# Nanobody design against a gamma-glutamylcyclotransferase family protein

A helical glutamate marked the binding site on this target, a gamma-glutamylcyclotransferase family protein from Bacillota (possibly one domain of it). Around it lay tyrosines and leucines, bordered by polar loops. All complexes described here were modeled, and every binding outcome is a prediction drawn from them, not a measurement.

Target sequence: MKEKIFVYGTLRKGMYNHELYLKDKNSFIGTGFVKGKLMTLKNKSYPALLLEGNDLILGEIHEVDNSIVDQLDELESYFGENNIDNEYNKIVCDIFDEDGQVIDQIPVYVYNIYNSANVKLLDAVIISGDFVKYSQNI

Starting nanobody: EVQLQASGGGLVQPGGSLRLSCAASGITFSDYATSWYRQAPGKQREVVATILPSGSTIYQDSVEGRFTISRDMAKNTVYLQMNSLKPEDTAVYFCNAREQRSLEDSYWGQGTQVTVSS

Numbering is sequential along each chain, not an antibody scheme. Each round made substitutions in the reference, meaning the best nanobody so far.

## 1. Position 54

Serine 54 to glycine altered a CDR2 residue that hydrogen-bonded to the target's Glu74 through both backbone and side chain. The predicted loss was large, and the starting design remained the reference. The variant could not be placed reliably on the target. Glycine lacks a hydroxyl and loosens the backbone, either of which may have weakened the hold on the glutamate.

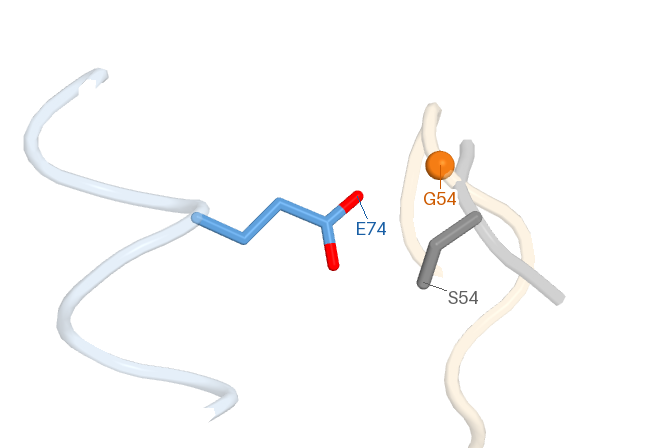
Serine 54 to glycine beside Glu74, with the old side chain in gray, the new one in orange and target residues in blue. These views use one predicted model apiece and draw its polar contacts as dashes; the text goes by what most predictions agree on, which may be fewer bonds.

## 2. Position 101

In CDR3, arginine 101 to lysine replaced a residue that rested against the target's Tyr46. The result was a predicted gain, and this variant became the reference. Lys101 packed against the target's Tyr46, Leu75 and Tyr88, formed a salt bridge with Glu76 and made a backbone hydrogen bond to Tyr16. The slimmer lysine probably fitted between the nonpolar side chains while delivering its charge to the glutamate.

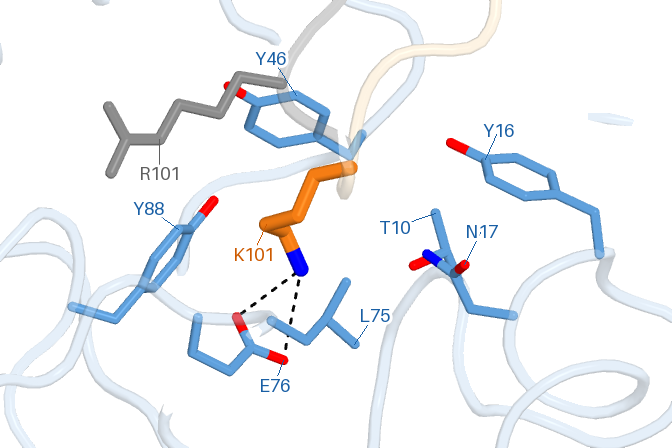
Arginine 101 to lysine near target Tyr46, Leu75, Glu76 and Tyr88, with the old binder laid onto the new pose.

## 3. Positions 100 and 101

Glutamine 100 to lysine and lysine 101 to valine came together. Gln100 had lain against the target's Glu74 and Leu75, and Lys101 had bridged to Glu76. The pair was predicted to bind far more weakly and was dropped. Lys100 kept only Leu75, while Val101 merely grazed Tyr46 and Glu87. Valine's short reach and lack of charge offer a likely, though not isolated, cause.

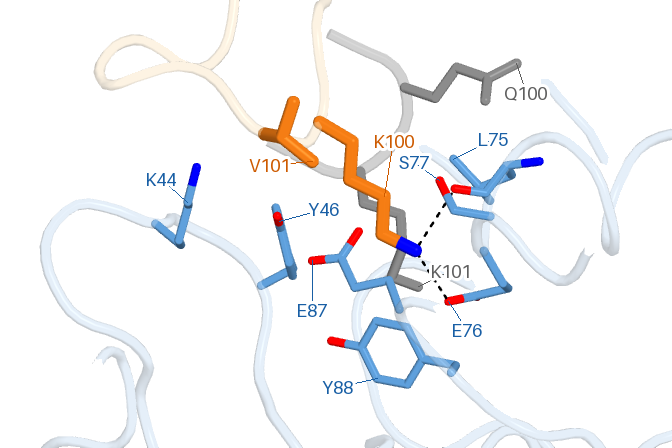
Glutamine 100 to lysine and lysine 101 to valine near target Tyr46, Leu75 and Glu76, with the old binder laid onto the new pose.

## 4. Positions 52 and 58

This round combined leucine 52 to aspartate with isoleucine 58 to tyrosine. Both CDR2 residues had packed on the target's Tyr21 and Gln71, with Leu52 also meeting Glu74 and Ile58 meeting Lys25. The predicted effect was strongly negative, so the reference stood. No dependable pose emerged. Aspartate may have been repelled by Glu74, or tyrosine may have been too bulky.

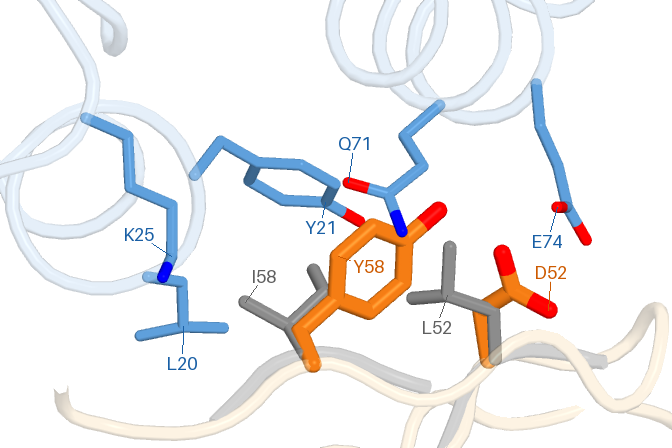
Leucine 52 to aspartate and isoleucine 58 to tyrosine, laid onto the earlier pose near target Tyr21, Lys25, Gln71 and Glu74.

## 5. Positions 33, 100 and 102

The substitutions were alanine 33 to valine, glutamine 100 to asparagine and serine 102 to asparagine. Ala33 in CDR1 had no lasting contact, Gln100 lay on the target's Glu74 and Leu75, and Ser102 brushed Tyr16, Ser45 and Tyr46. A predicted gain carried all three forward.

Asn102 hydrogen-bonded to the target's backbone at Asn43 and Ser45 and to the Ser45 side chain, and packed on Lys44 and Tyr46. Asn100 bonded to the Leu75 backbone, while Val33 only skimmed Leu20 and Tyr21. Elsewhere, binder Thr50 met Leu20 and binder Arg98 bonded to Asn17. Short amides pair well with exposed backbone, which may explain the gain.

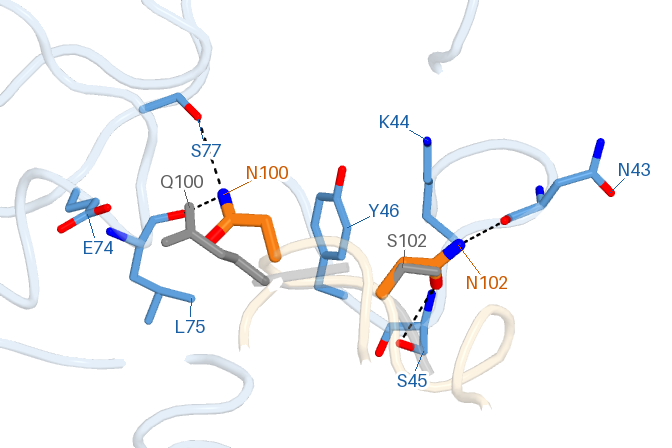
Serine 102 to asparagine and glutamine 100 to asparagine, with target Asn43 to Tyr46 and Leu75.

## 6. Positions 53 and 104

Proline 53 to arginine was paired with glutamate 104 to isoleucine. Pro53 had only lightly touched the target's Glu74, as had Glu104 its Asn43 and Ser45. The variant was predicted to bind more tightly and became the reference. Arg53 made a backbone hydrogen bond to Glu74, plausibly using the amide hydrogen that proline lacks. Ile104 settled against Asn43, Lys44 and Ser45. Either could account for the improvement.

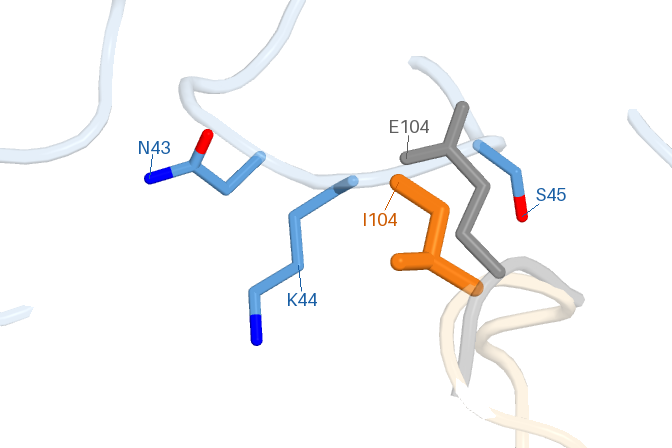
Glutamate 104 to isoleucine beside target Asn43, Lys44 and Ser45.

## 7. Positions 53, 58 and 59

CDR2 received arginine 53 to lysine, isoleucine 58 to valine and tyrosine 59 to glutamate. The backbones of Arg53 and Tyr59 had bonded to the target's Glu74 and Lys25 respectively, and Ile58 had packed on Tyr21, Lys25 and Gln71. A large predicted loss ruled the set out. Both backbone bonds survived, but Val58 made only glancing contacts and binder Thr50 left Leu20. Thinner packing may have outweighed a new bond from binder Asn100 to Ser77.

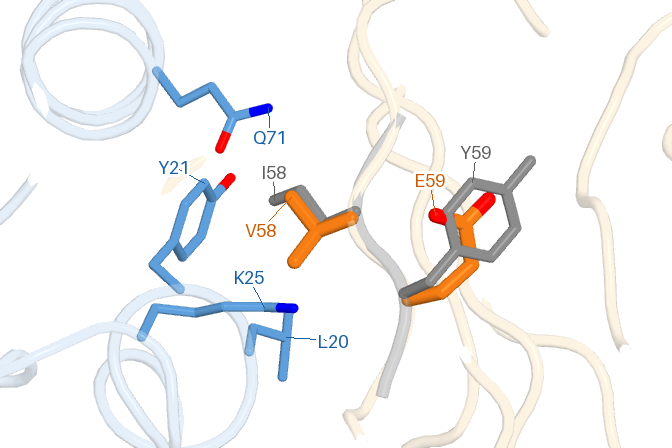
Isoleucine 58 to valine and tyrosine 59 to glutamate near target Leu20, Tyr21, Lys25 and Gln71.

## 8. Positions 50, 56 and 103

Next came threonine 50 to asparagine, serine 56 to asparagine and leucine 103 to isoleucine. Thr50 had touched the target's Leu20, Ser56 had hydrogen-bonded to Gln71, and Leu103 had packed on Tyr16 with its backbone bonded to Ser45. The predicted effect was negative, and the reference was kept. Asn50 and Ile103 preserved their contacts, but Asn56 lost Gln71. Binder Thr57 also lost its backbone bond to Gln71, and framework Val47 left Leu20, suggesting that CDR2 had loosened.

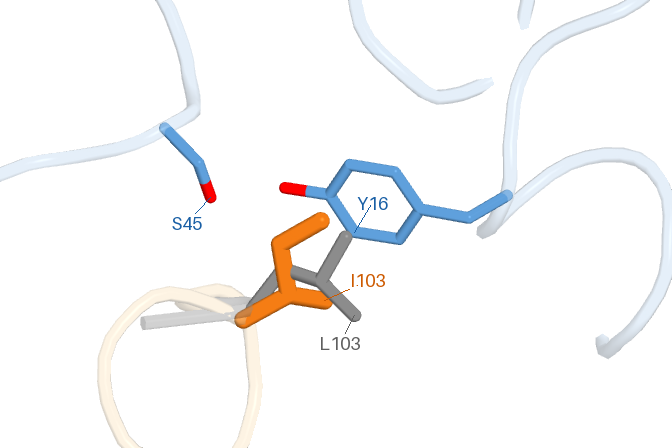
Leucine 103 to isoleucine beside target Tyr16 and Ser45.

## 9. Position 103

Leucine 103 to glycine removed the side chain that lay on the target's Tyr16. Predicted binding was essentially unchanged, and leucine stayed. Gly103 kept the backbone bond to Ser45 and added one to Tyr16. Binder Lys101 gained a backbone bond to Asn17, while binder Thr50 and Ile58 lost Leu20 and Lys25 respectively. New backbone bonds apparently offset the lost packing.

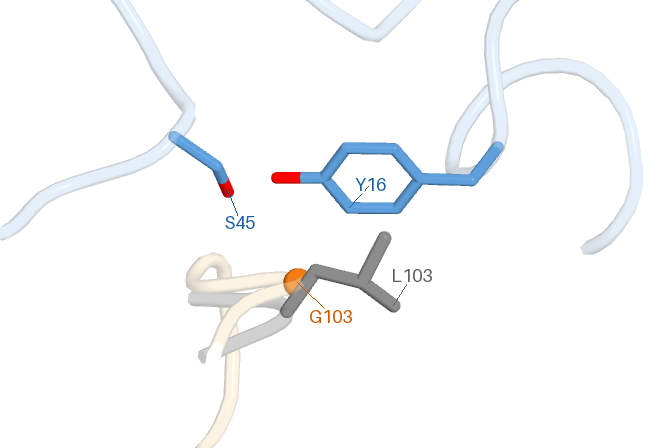
Leucine 103 to glycine beside target Tyr16 and Ser45.

## 10. Positions 35 and 103

Serine 35 to aspartate, at a CDR1 position just reaching the target's Leu20, accompanied leucine 103 to isoleucine, next to Tyr16 and Ser45. This design was predicted to bind much more weakly and was discarded. Both positions kept their contacts and binder Asn100 bonded to Ser77, but binder Arg98 lost Tyr16 and Asn17, and binder Ile58 lost Lys25. A carboxylate beside nonpolar Leu20 may have been costly.

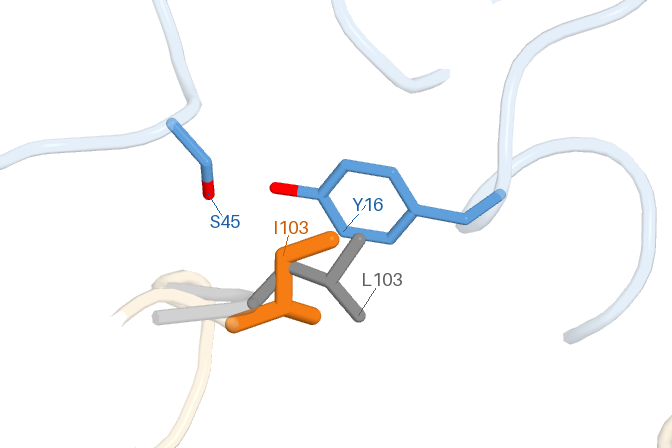
Leucine 103 to isoleucine in this variant, with target Tyr16 and Ser45.

## 11. Positions 52, 53 and 54

Leucine 52 to phenylalanine, arginine 53 to leucine and serine 54 to aspartate rewrote the stretch that packed against and hydrogen-bonded to the target's Glu74. The predicted loss was large, leaving the reference in place. The model found no convincing pose. Removing a positive charge and adding a negative one beside a glutamate was probably unfavorable, and phenylalanine may have added crowding.

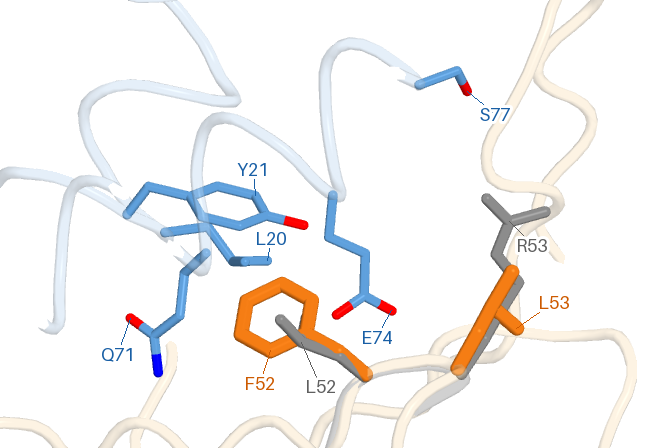
Leucine 52 to phenylalanine and arginine 53 to leucine, laid onto the earlier pose near target Tyr21, Gln71 and Glu74.

## 12. Positions 33, 56 and 98

This variant carried valine 33 to phenylalanine, serine 56 to asparagine and arginine 98 to lysine. Val33 had grazed the target's Tyr21, Ser56 had bonded to Gln71, and Arg98 had packed on Tyr16 and bonded to Asn17. The predicted effect was sharply negative, and nothing was retained. With the pose uncertain, contacts could not explain the result, though Asn56 had also featured in the predicted loss of round 8.

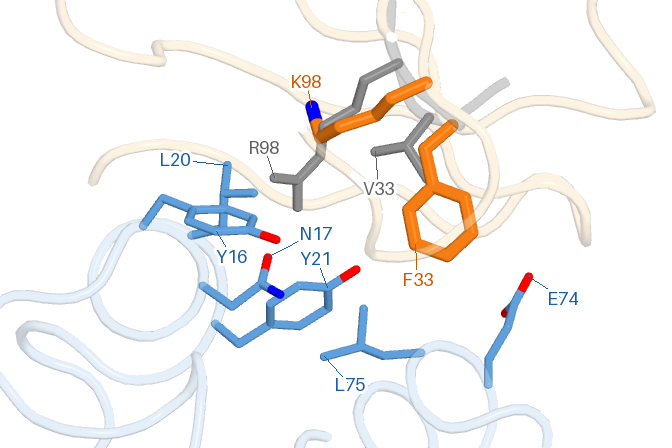
Arginine 98 to lysine and valine 33 to phenylalanine near target Tyr16, Asn17, Leu20 and Tyr21.

## 13. Positions 98, 101 and 104

CDR3 received arginine 98 to tyrosine, lysine 101 to glutamine and isoleucine 104 to threonine. The old residues had engaged, in order, the target's Tyr16 and Asn17, the pocket by Glu76, and the Asn43 to Ser45 loop. A predicted loss left the reference unchanged. Tyr98 kept its partners and added Leu20. However, Gln101 traded the salt bridge for a hydrogen bond and lost Tyr88, while Thr104 barely reached the loop. Those weaker contacts probably dominated.

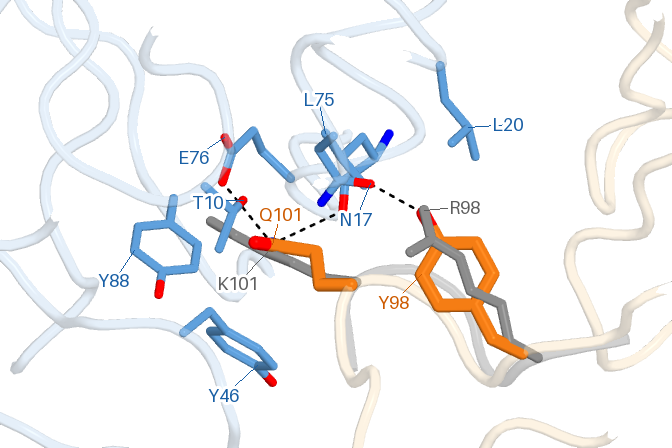
Lysine 101 to glutamine and arginine 98 to tyrosine near target Asn17, Leu20, Tyr46, Glu76 and Tyr88.

## 14. Positions 58 and 101

Isoleucine 58 to valine shortened a side chain on the target's Tyr21, Lys25 and Gln71, and lysine 101 to arginine replaced the partner of Glu76. Predicted to bind far more weakly, the variant was set aside. It had no trustworthy pose. Both substitutions may have contributed, since lysine had outperformed arginine in round 2 and Val58 had packed poorly in round 7.

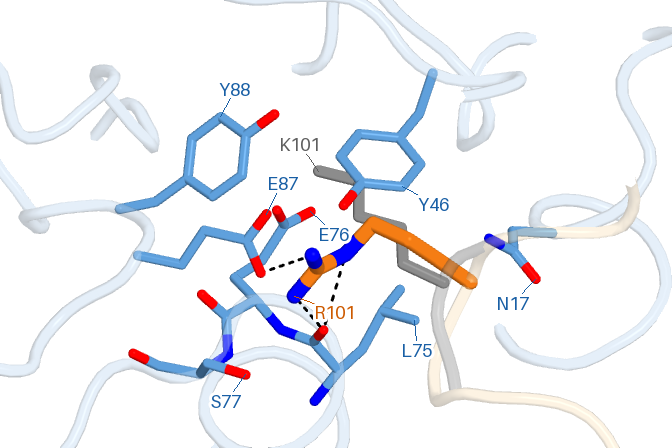
Lysine 101 to arginine near target Tyr46, Leu75, Glu76 and Tyr88.

## 15. Positions 98, 103 and 105

Arginine 98 to methionine, leucine 103 to isoleucine and aspartate 105 to asparagine were made together. Arg98 and Leu103 had packed on the target's Tyr16 and bonded to Asn17 and Ser45 respectively, while Asp105 had no stable contact. The predicted effect was positive, making this the reference.

Met98 stayed on Tyr16 without the Asn17 bond, Ile103 matched leucine's contacts, and Asn105 remained unengaged. Some packing on Leu20, Leu75 and Glu76 disappeared, so the contacts did not explain the gain. They did suggest that Ile103 was not behind the losses in rounds 8 and 10.

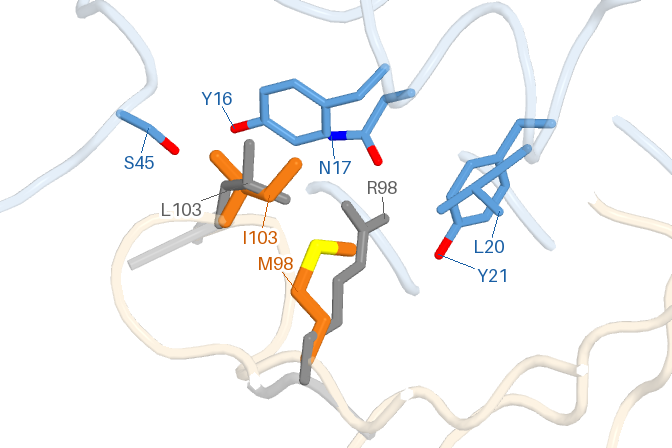
Arginine 98 to methionine and leucine 103 to isoleucine near target Tyr16, Asn17 and Ser45.

## What the target wants from a binder

The best design combined the substitutions of rounds 2, 5, 6 and 15. It had a confidently modeled interface and was predicted to bind far more tightly than the start.

Final nanobody: EVQLQASGGGLVQPGGSLRLSCAASGITFSDYVTSWYRQAPGKQREVVATILRSGSTIYQDSVEGRFTISRDMAKNTVYLQMNSLKPEDTAVYFCNAMENKNIINSYWGQGTQVTVSS

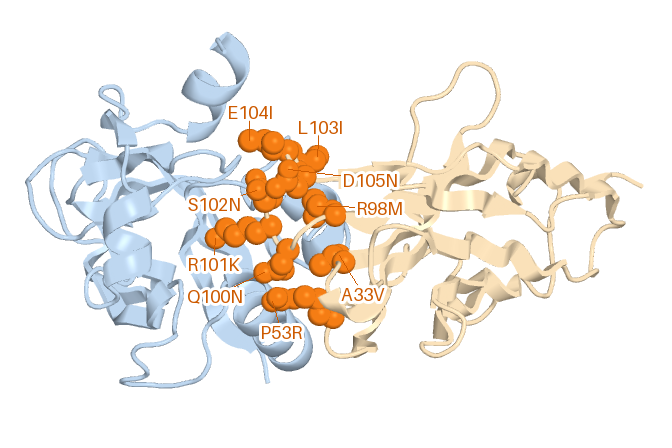
The final complex, with the target pale blue, the binder pale orange and side chains that differ from the start as orange spheres.

In CDR2, the predictions favored medium aliphatic side chains, Leu52 and Ile58, against the target's Tyr21 and Gln71. They also favored small hydroxyl groups, Ser54 for Glu74 and Ser56 for Gln71, and a backbone donor at 53. Framework Val47 and Asp61 met the target's Leu20 and Lys25.

In CDR3, they favored lysine at 101, packed among the target's Tyr46, Leu75 and Tyr88 and paired with Glu76. Asparagines at 100 and 102 bonded to target backbone, Met98 and Ile104 packed on Tyr16 and the Lys44 loop, and Glu99 formed a salt bridge with Lys44. Position 103 tolerated even glycine.

Only the preferences at 54 and 101 and the tolerance at 103 were tested singly. The predictions argued against removing Ser54 or replacing Lys101 and, less directly, against acidic residues near the target's Glu74 or Leu20, resizing binder positions 52, 56 or 58, and a large ring at 33.